# Antibody substitutions at the interface with a DivIVA domain-containing protein

The target is a DivIVA domain-containing protein with this sequence: MDESRRTPDGDIFTPPVVVRPPTRGARPYRRVEIYGRLVGKAYTAEDVAEFIRRAGVDDPDLDDPDLVGWRGGDATVWTAE

The starting antibody Fv is: VH: QVQLQESGPGLVKPSETLSLTCTVSGFSVSLSFWHWVRQAPGKGLEWLGVINGDGKTEYNTPFTSRLTISVDTSKNQFSLKLSSVTAADTAVYYCARREDWALPHWGQGTLVTVSS VL: EIVLTQSPDFQSVTPKEKVTITCRASQSVSNALHWYQQKPDQSPKLLIKHASTLVSGIPSRFSGSGSGTDFTLTINSLEAEDAATYYCQQSEDSESTFGQGTKLEIK

The predicted pose of the binder on its target:
């Protein structure tokens, strides 16, 4: 299999930033992806905003569904059940 | 704070290719959905297509054979090419950024005239 | 293709009156219907998103209602600056469309 041809499949309207569900454990975090590429761990919503600012967005709106897709809870959820 | 500005030739000859660029500031072109919309003189708005920051596109069906939208991340721009133009393609062309599924951010528009 | 049909095409109105513009979709667009104002020689300006959500900075005399196929933009107590052409737009389908427009003129 040619790894160079493996790209994420998704519809055109998949949000560019995806925040995965919070992990379990003593210090939960959420993995952040930009177009399927893992860019880091976020412990707060501000950490997500910082990843997006570094990617070239002044004053990111984390409630904009065209920018951020939240998986397993919105921006207020930082623990697993 | 996001700003969009269309640029390109204002006059294009029939059968040639209309080529426009939208320069974006205040927002990375790779992190949004970017639209082209046009308006013939005295007529309504006509949606042409959208491109995401990953280069995937959706076009208005009658334009699929003539229209190409592309993104250039190094210049923070996205572009429109419309081939085989006729007088019917004379219009003001707008670029726009989608936010919350709507279009709150528009360029000022640029008139392209197709004439011999 | 989802066709949006606006009514009326044109309306001459007196200031302070209530104005109602309708948009009908050829198939359901849920609440993915947005309203724009365009003045001569200007870019469109978003007024209402998601059928009824007033955009920040837009005067409260503007409101929107409806879902599915039938939508209404209302201007309560029209002002002279509201003379413009109004468009609805659907974003339910990946291939977006605009209505044909409704032109308002002030008497």

All structures and changes in binding described here come from computation, not from experiment.

## CDR-H3 and target D66

The first step, H:R98M, ranks far worse than the starting design. (H: and L: mark the antibody's heavy and light chains, each numbered sequentially; unprefixed residues are the target's.) H:R98 lies against target F13 and forms a salt bridge with D66. Methionine offers a long, flexible side chain but no charge to pair with the aspartate. The variant cannot be placed reliably on the target, so the missing charge is a likely cause rather than a demonstrated one. The starting design remains the parent sequence, on which the next substitution is made.

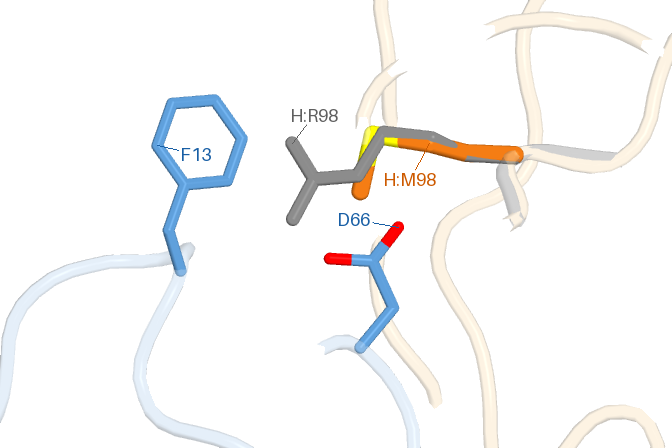
H:R98M is overlaid on the parent's pose, with the old side chain in gray, the new one in orange, and target F13 and D66 in blue. Dashes in these pictures mark polar contacts in a single prediction; the text counts only contacts that most of the models share.

## The middle of CDR-H1

H:L31I brings a large predicted loss. In the parent sequence, H:L31 nestles against a nonpolar patch made of target P16, A55 and V57. Isoleucine is the same size and similarly hydrophobic, but it branches closer to the backbone. No dependable model of the complex emerges, although the result suggests that shape matters here as well as hydrophobicity. Leucine stays.

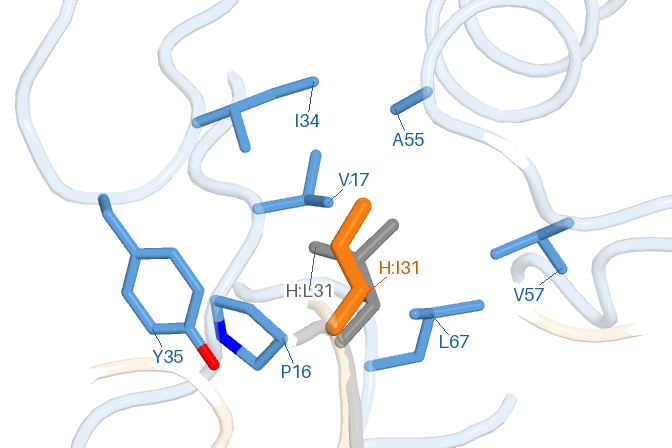
H:L31I is shown with target P16, V17, I34, Y35, A55, V57 and L67.

At the neighboring position, H:S32M ranks worse and is also set aside. The serine only grazes target Y35, so it has little direct contact to lose. A much longer side chain might crowd the loop or the interface, but the variant's binding geometry is too uncertain to confirm this.

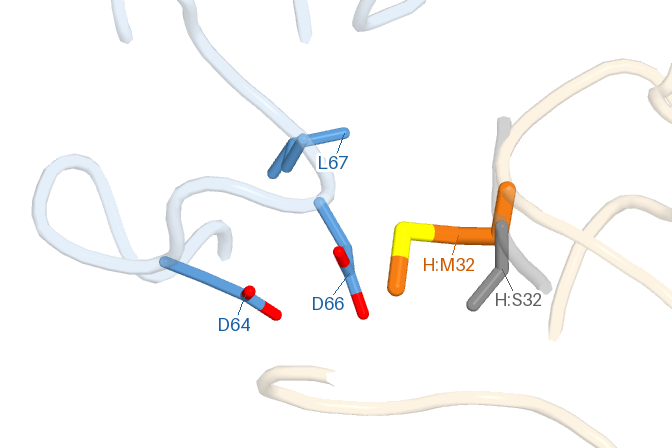
H:S32M appears alongside target D64, D66 and L67.

## CDR-H2 and target Y35

With H:D54L, predicted binding is much stronger. Both the old aspartate and the new leucine rest against target Y35, so the partner is the same and the difference probably lies in the chemistry. A carboxylate is costly to shield from water, whereas leucine's hydrocarbon surface is well suited to covering an aromatic ring. H:D54L becomes part of the parent sequence.

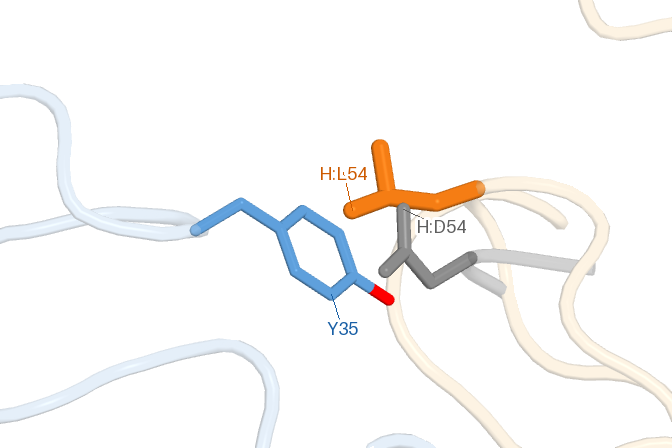
H:D54L is drawn next to target Y35.

## Along CDR-H1 and CDR-H2

The predicted effect of H:S30A is neutral. This CDR-H1 residue hydrogen-bonds to target Y35 through its backbone, and alanine makes the same bond. The serine hydroxyl therefore seems dispensable, but removing it offers no advantage, and the parent sequence is unchanged.

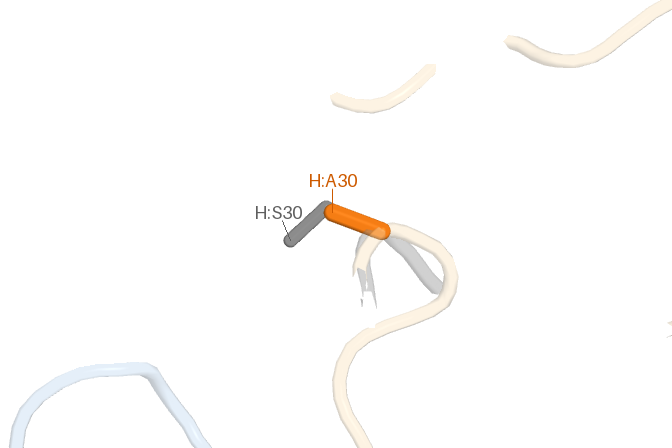
H:S30A is shown with no target residue near enough to draw.

H:T57F ranks about level with the parent sequence. Neither threonine nor phenylalanine keeps a consistent contact with the target from this CDR-H2 position. Elsewhere, H:F27 picks up a contact with target L67 and H:F33 loses one with P15, with no evident net effect. Extra hydrophobic surface appears to be of little use without a partner, and the substitution is not kept.

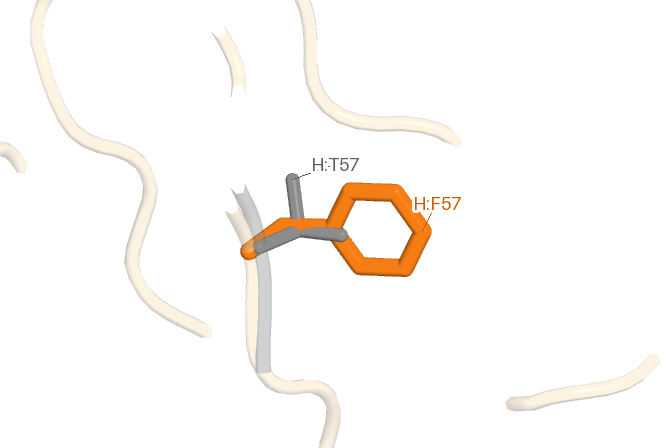
The view of H:T57F includes no target residue, as none lies close enough.

The H:F27L variant is a far poorer predicted binder. In CDR-H1, the ring of H:F27 leans on target V57. Leucine is still nonpolar, but it is shorter and lacks the broad, flat face of phenylalanine. It may be unable to fill the same space, though the modelling does not settle on how this variant would sit. The parent sequence retains phenylalanine.

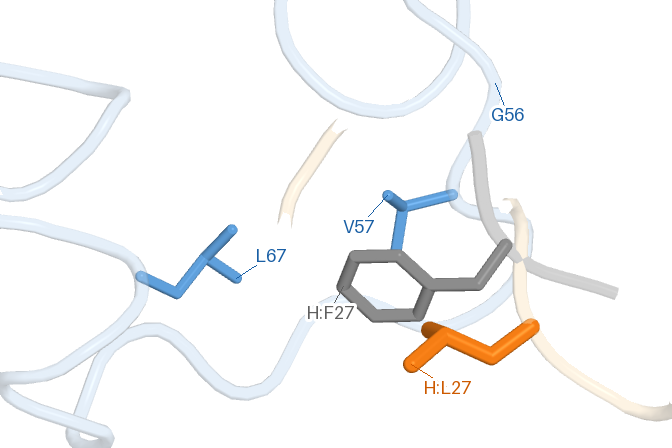
H:F27L is pictured with target G56, V57 and L67.

The next step, H:G53I, has a strongly negative predicted effect and is dropped. The backbone of H:G53 hydrogen-bonds to target Y35, right beside the leucine now at H:54. Glycine fits tight spaces and adopts backbone angles that are difficult for a branched residue. Crowding or a distorted CDR-H2 turn could each explain the loss, and without a trustworthy structure the two cannot be separated.

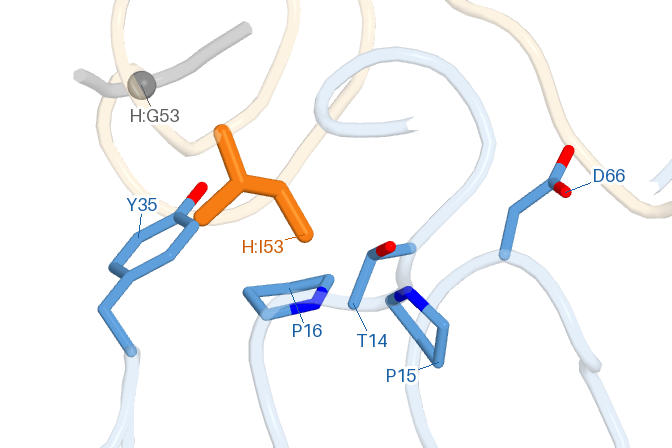
H:G53I is superimposed on the parent's pose, with target T14, P15, P16, Y35 and D66.

## CDR-H3 and the acidic loop

H:E99K gives a predicted gain. The glutamate sits close to target D61 and D64, placing negative charge beside negative charge. Lysine lies against both aspartates and forms a salt bridge with D61, so the likeliest explanation is that repulsion has become attraction.

Other contacts shift too. H:F27 reaches target L67, and H:F33 and H:V50 gain contact with F13. Meanwhile H:F33 leaves P15, H:K56 leaves D11, and H:N52 loses a hydrogen bond to the D11 backbone. The parent sequence now carries H:D54L + H:E99K.

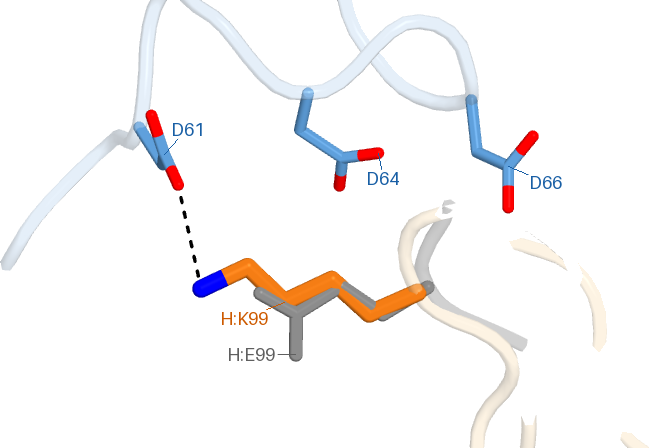
H:E99K is displayed with target D61, D64 and D66.

Against this new parent sequence, H:R98S ranks far worse. Serine can hydrogen-bond to target D66, but it provides neither arginine's salt bridge nor its packing against F13 and D66. H:V50 also loses touch with F13, and added hydrogen bonding and packing between H:W101 and D66 do not compensate. Since both a long nonpolar residue and a short polar one fare badly, the position seems to need reach and positive charge together. Arginine is retained.

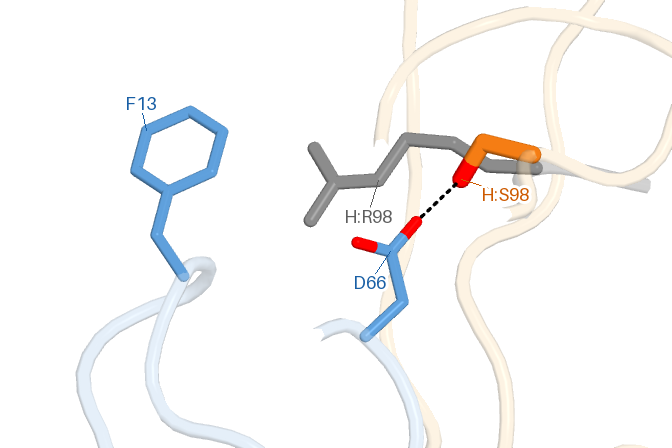
H:R98S is shown beside target F13 and D66.

## Contacts with target V57 and Y35

Predicted binding is much weaker with H:F27I. In the current parent sequence, phenylalanine spans target V57 and L67, while isoleucine reaches only V57. The backbone hydrogen bond between neighboring H:G26 and target D58 disappears, as do the contacts of H:F33 and H:V50 with F13. Taken with H:F27L, this suggests that smaller aliphatic side chains cannot stand in for the ring, which may also help seat the loop. The substitution is discarded.

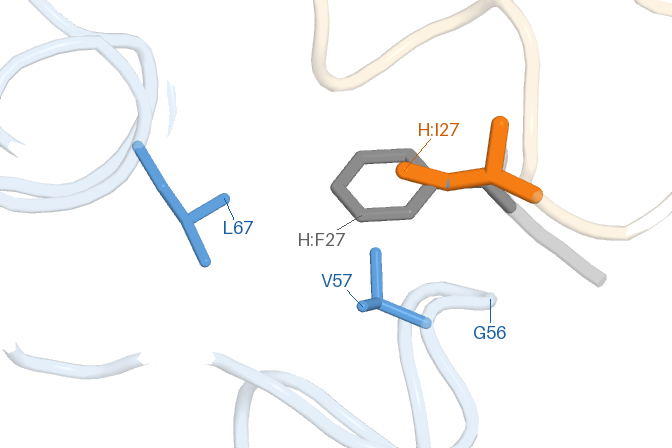
H:F27I appears with target G56, V57 and L67.

H:L54S produces a predicted loss, so leucine stays. Serine still touches target Y35, but H:G26 loses its bond to D58, H:F27 parts from target L67, and H:F33 trades F13 for P15. H:R98 gains a hydrogen bond to the I12 backbone. Aspartate, serine and leucine all contact Y35, yet leucine outranks each of the polar residues in its comparison. Its advantage thus appears to involve nonpolar surface, beyond simply being uncharged.

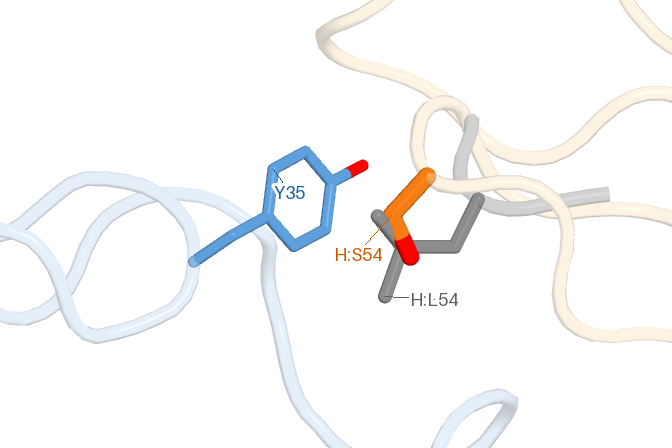
H:L54S is pictured beside target Y35.

## Around target I12 and F13

H:N52E makes a much poorer predicted binder and is not carried forward. The asparagine in CDR-H2 rests on target I12 and hydrogen-bonds to its backbone, whereas glutamate holds no lasting contact. Glutamate is longer, lacks the amide's hydrogen-bond donor and brings negative charge toward an acidic target, any of which could contribute.

The disturbance extends to other residues, as H:K56 loses I12, H:V50 loses F13 and H:L31 loses V57. New contacts of H:L31 with Y35 and H:W101 with R5 do not make up the difference.

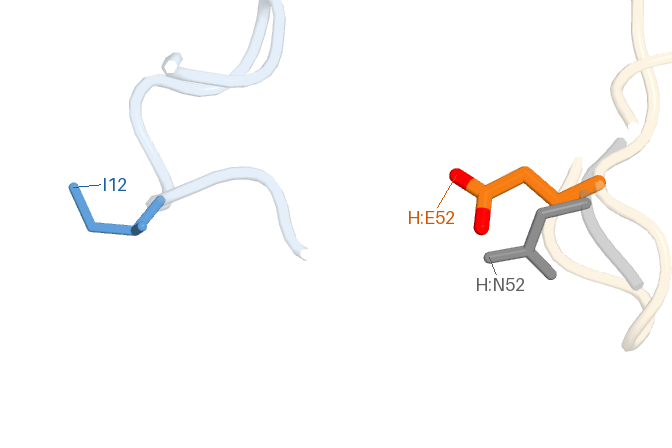
H:N52E is drawn with target I12.

For H:F33W, the predicted effect is negative. The phenylalanine in CDR-H1 sits against target F13 and D66, but the larger tryptophan meets D11 and I12 instead. H:W101 also gains contact with I12, while H:N52 loses both its packing and its hydrogen bond there, and H:V50 separates from F13. The bigger ring seems to win its new contacts at the expense of a better arrangement, so the parent sequence keeps phenylalanine.

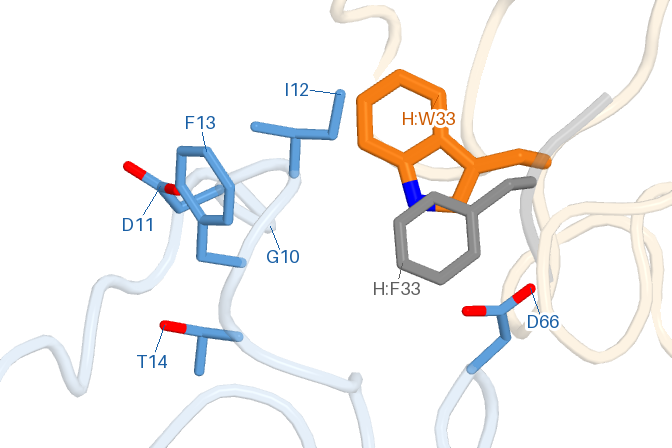
H:F33W is shown among target G10, D11, I12, F13, T14 and D66.

H:W101K ranks better than the parent sequence and is adopted. The tryptophan in CDR-H3 lies against target F13 and hydrogen-bonds to D66 through its backbone. Lysine keeps that bond, gives up the packing and forms no new salt bridge, so the contacts do not explain the gain. One possibility is a longer-range attraction between the added positive charge and the target's acidic loop.

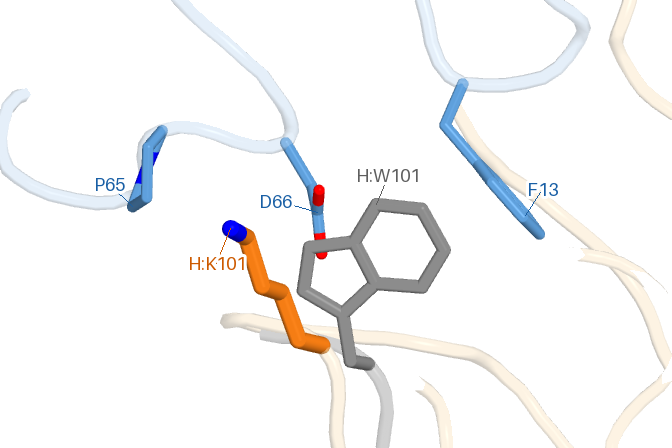
H:W101K appears with target F13, P65 and D66.

## The interface as a whole

The best design overall carries H:D54L + H:E99K + H:W101K. It ranks far better than the starting design, and its interface is predicted with confidence.

Its sequence is: VH: QVQLQESGPGLVKPSETLSLTCTVSGFSVSLSFWHWVRQAPGKGLEWLGVINGLGKTEYNTPFTSRLTISVDTSKNQFSLKLSSVTAADTAVYYCARRKDKALPHWGQGTLVTVSS VL: EIVLTQSPDFQSVTPKEKVTITCRASQSVSNALHWYQQKPDQSPKLLIKHASTLVSGIPSRFSGSGSGTDFTLTINSLEAEDAATYYCQQSEDSESTFGQGTKLEIK

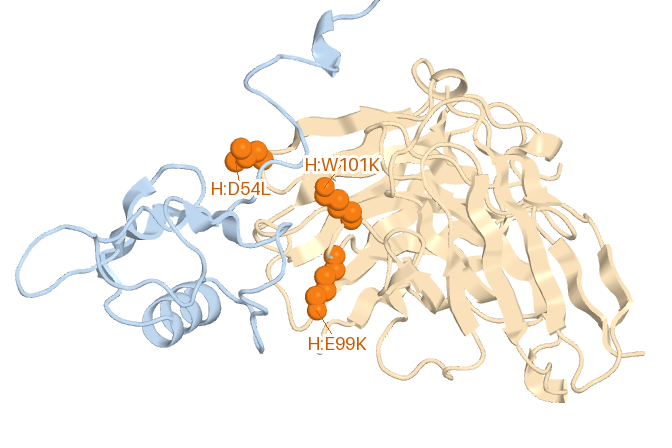
The whole final complex shows the target in pale blue and the antibody in pale orange, with the side chains of H:D54L + H:E99K + H:W101K as orange spheres.

In this model, the heavy chain carries the interface, at a site made mostly of target loops. Facing target D61, D64 and D66, the predictions favor a positively charged CDR-H3. H:R97 pairs with D64, H:R98 with D66 and H:K99 with D61, while the backbones of H:D100 and H:K101 add hydrogen bonds. Lysine is also preferred to tryptophan at H:101, for less certain reasons.

On the nonpolar surfaces, the predictions favor hydrophobic side chains of particular shapes. These are phenylalanine at H:27 against target V57 and L67, leucine at H:31 against P16 and A55, phenylalanine at H:33 against I12 and F13, and leucine at H:54 against Y35. They also favor asparagine at H:52, which bonds to the I12 backbone, along with glycine at H:53 and the small serine at H:32. H:30 and H:57 each tolerate the one substitution tried, without benefit.

The predictions argue against acidic residues at H:52, H:54 and H:99, against neutral replacements for H:R98, and against added bulk at H:32, H:33 and H:53. Even conservative-looking hydrophobic swaps at H:27 and H:31 carry a large predicted cost.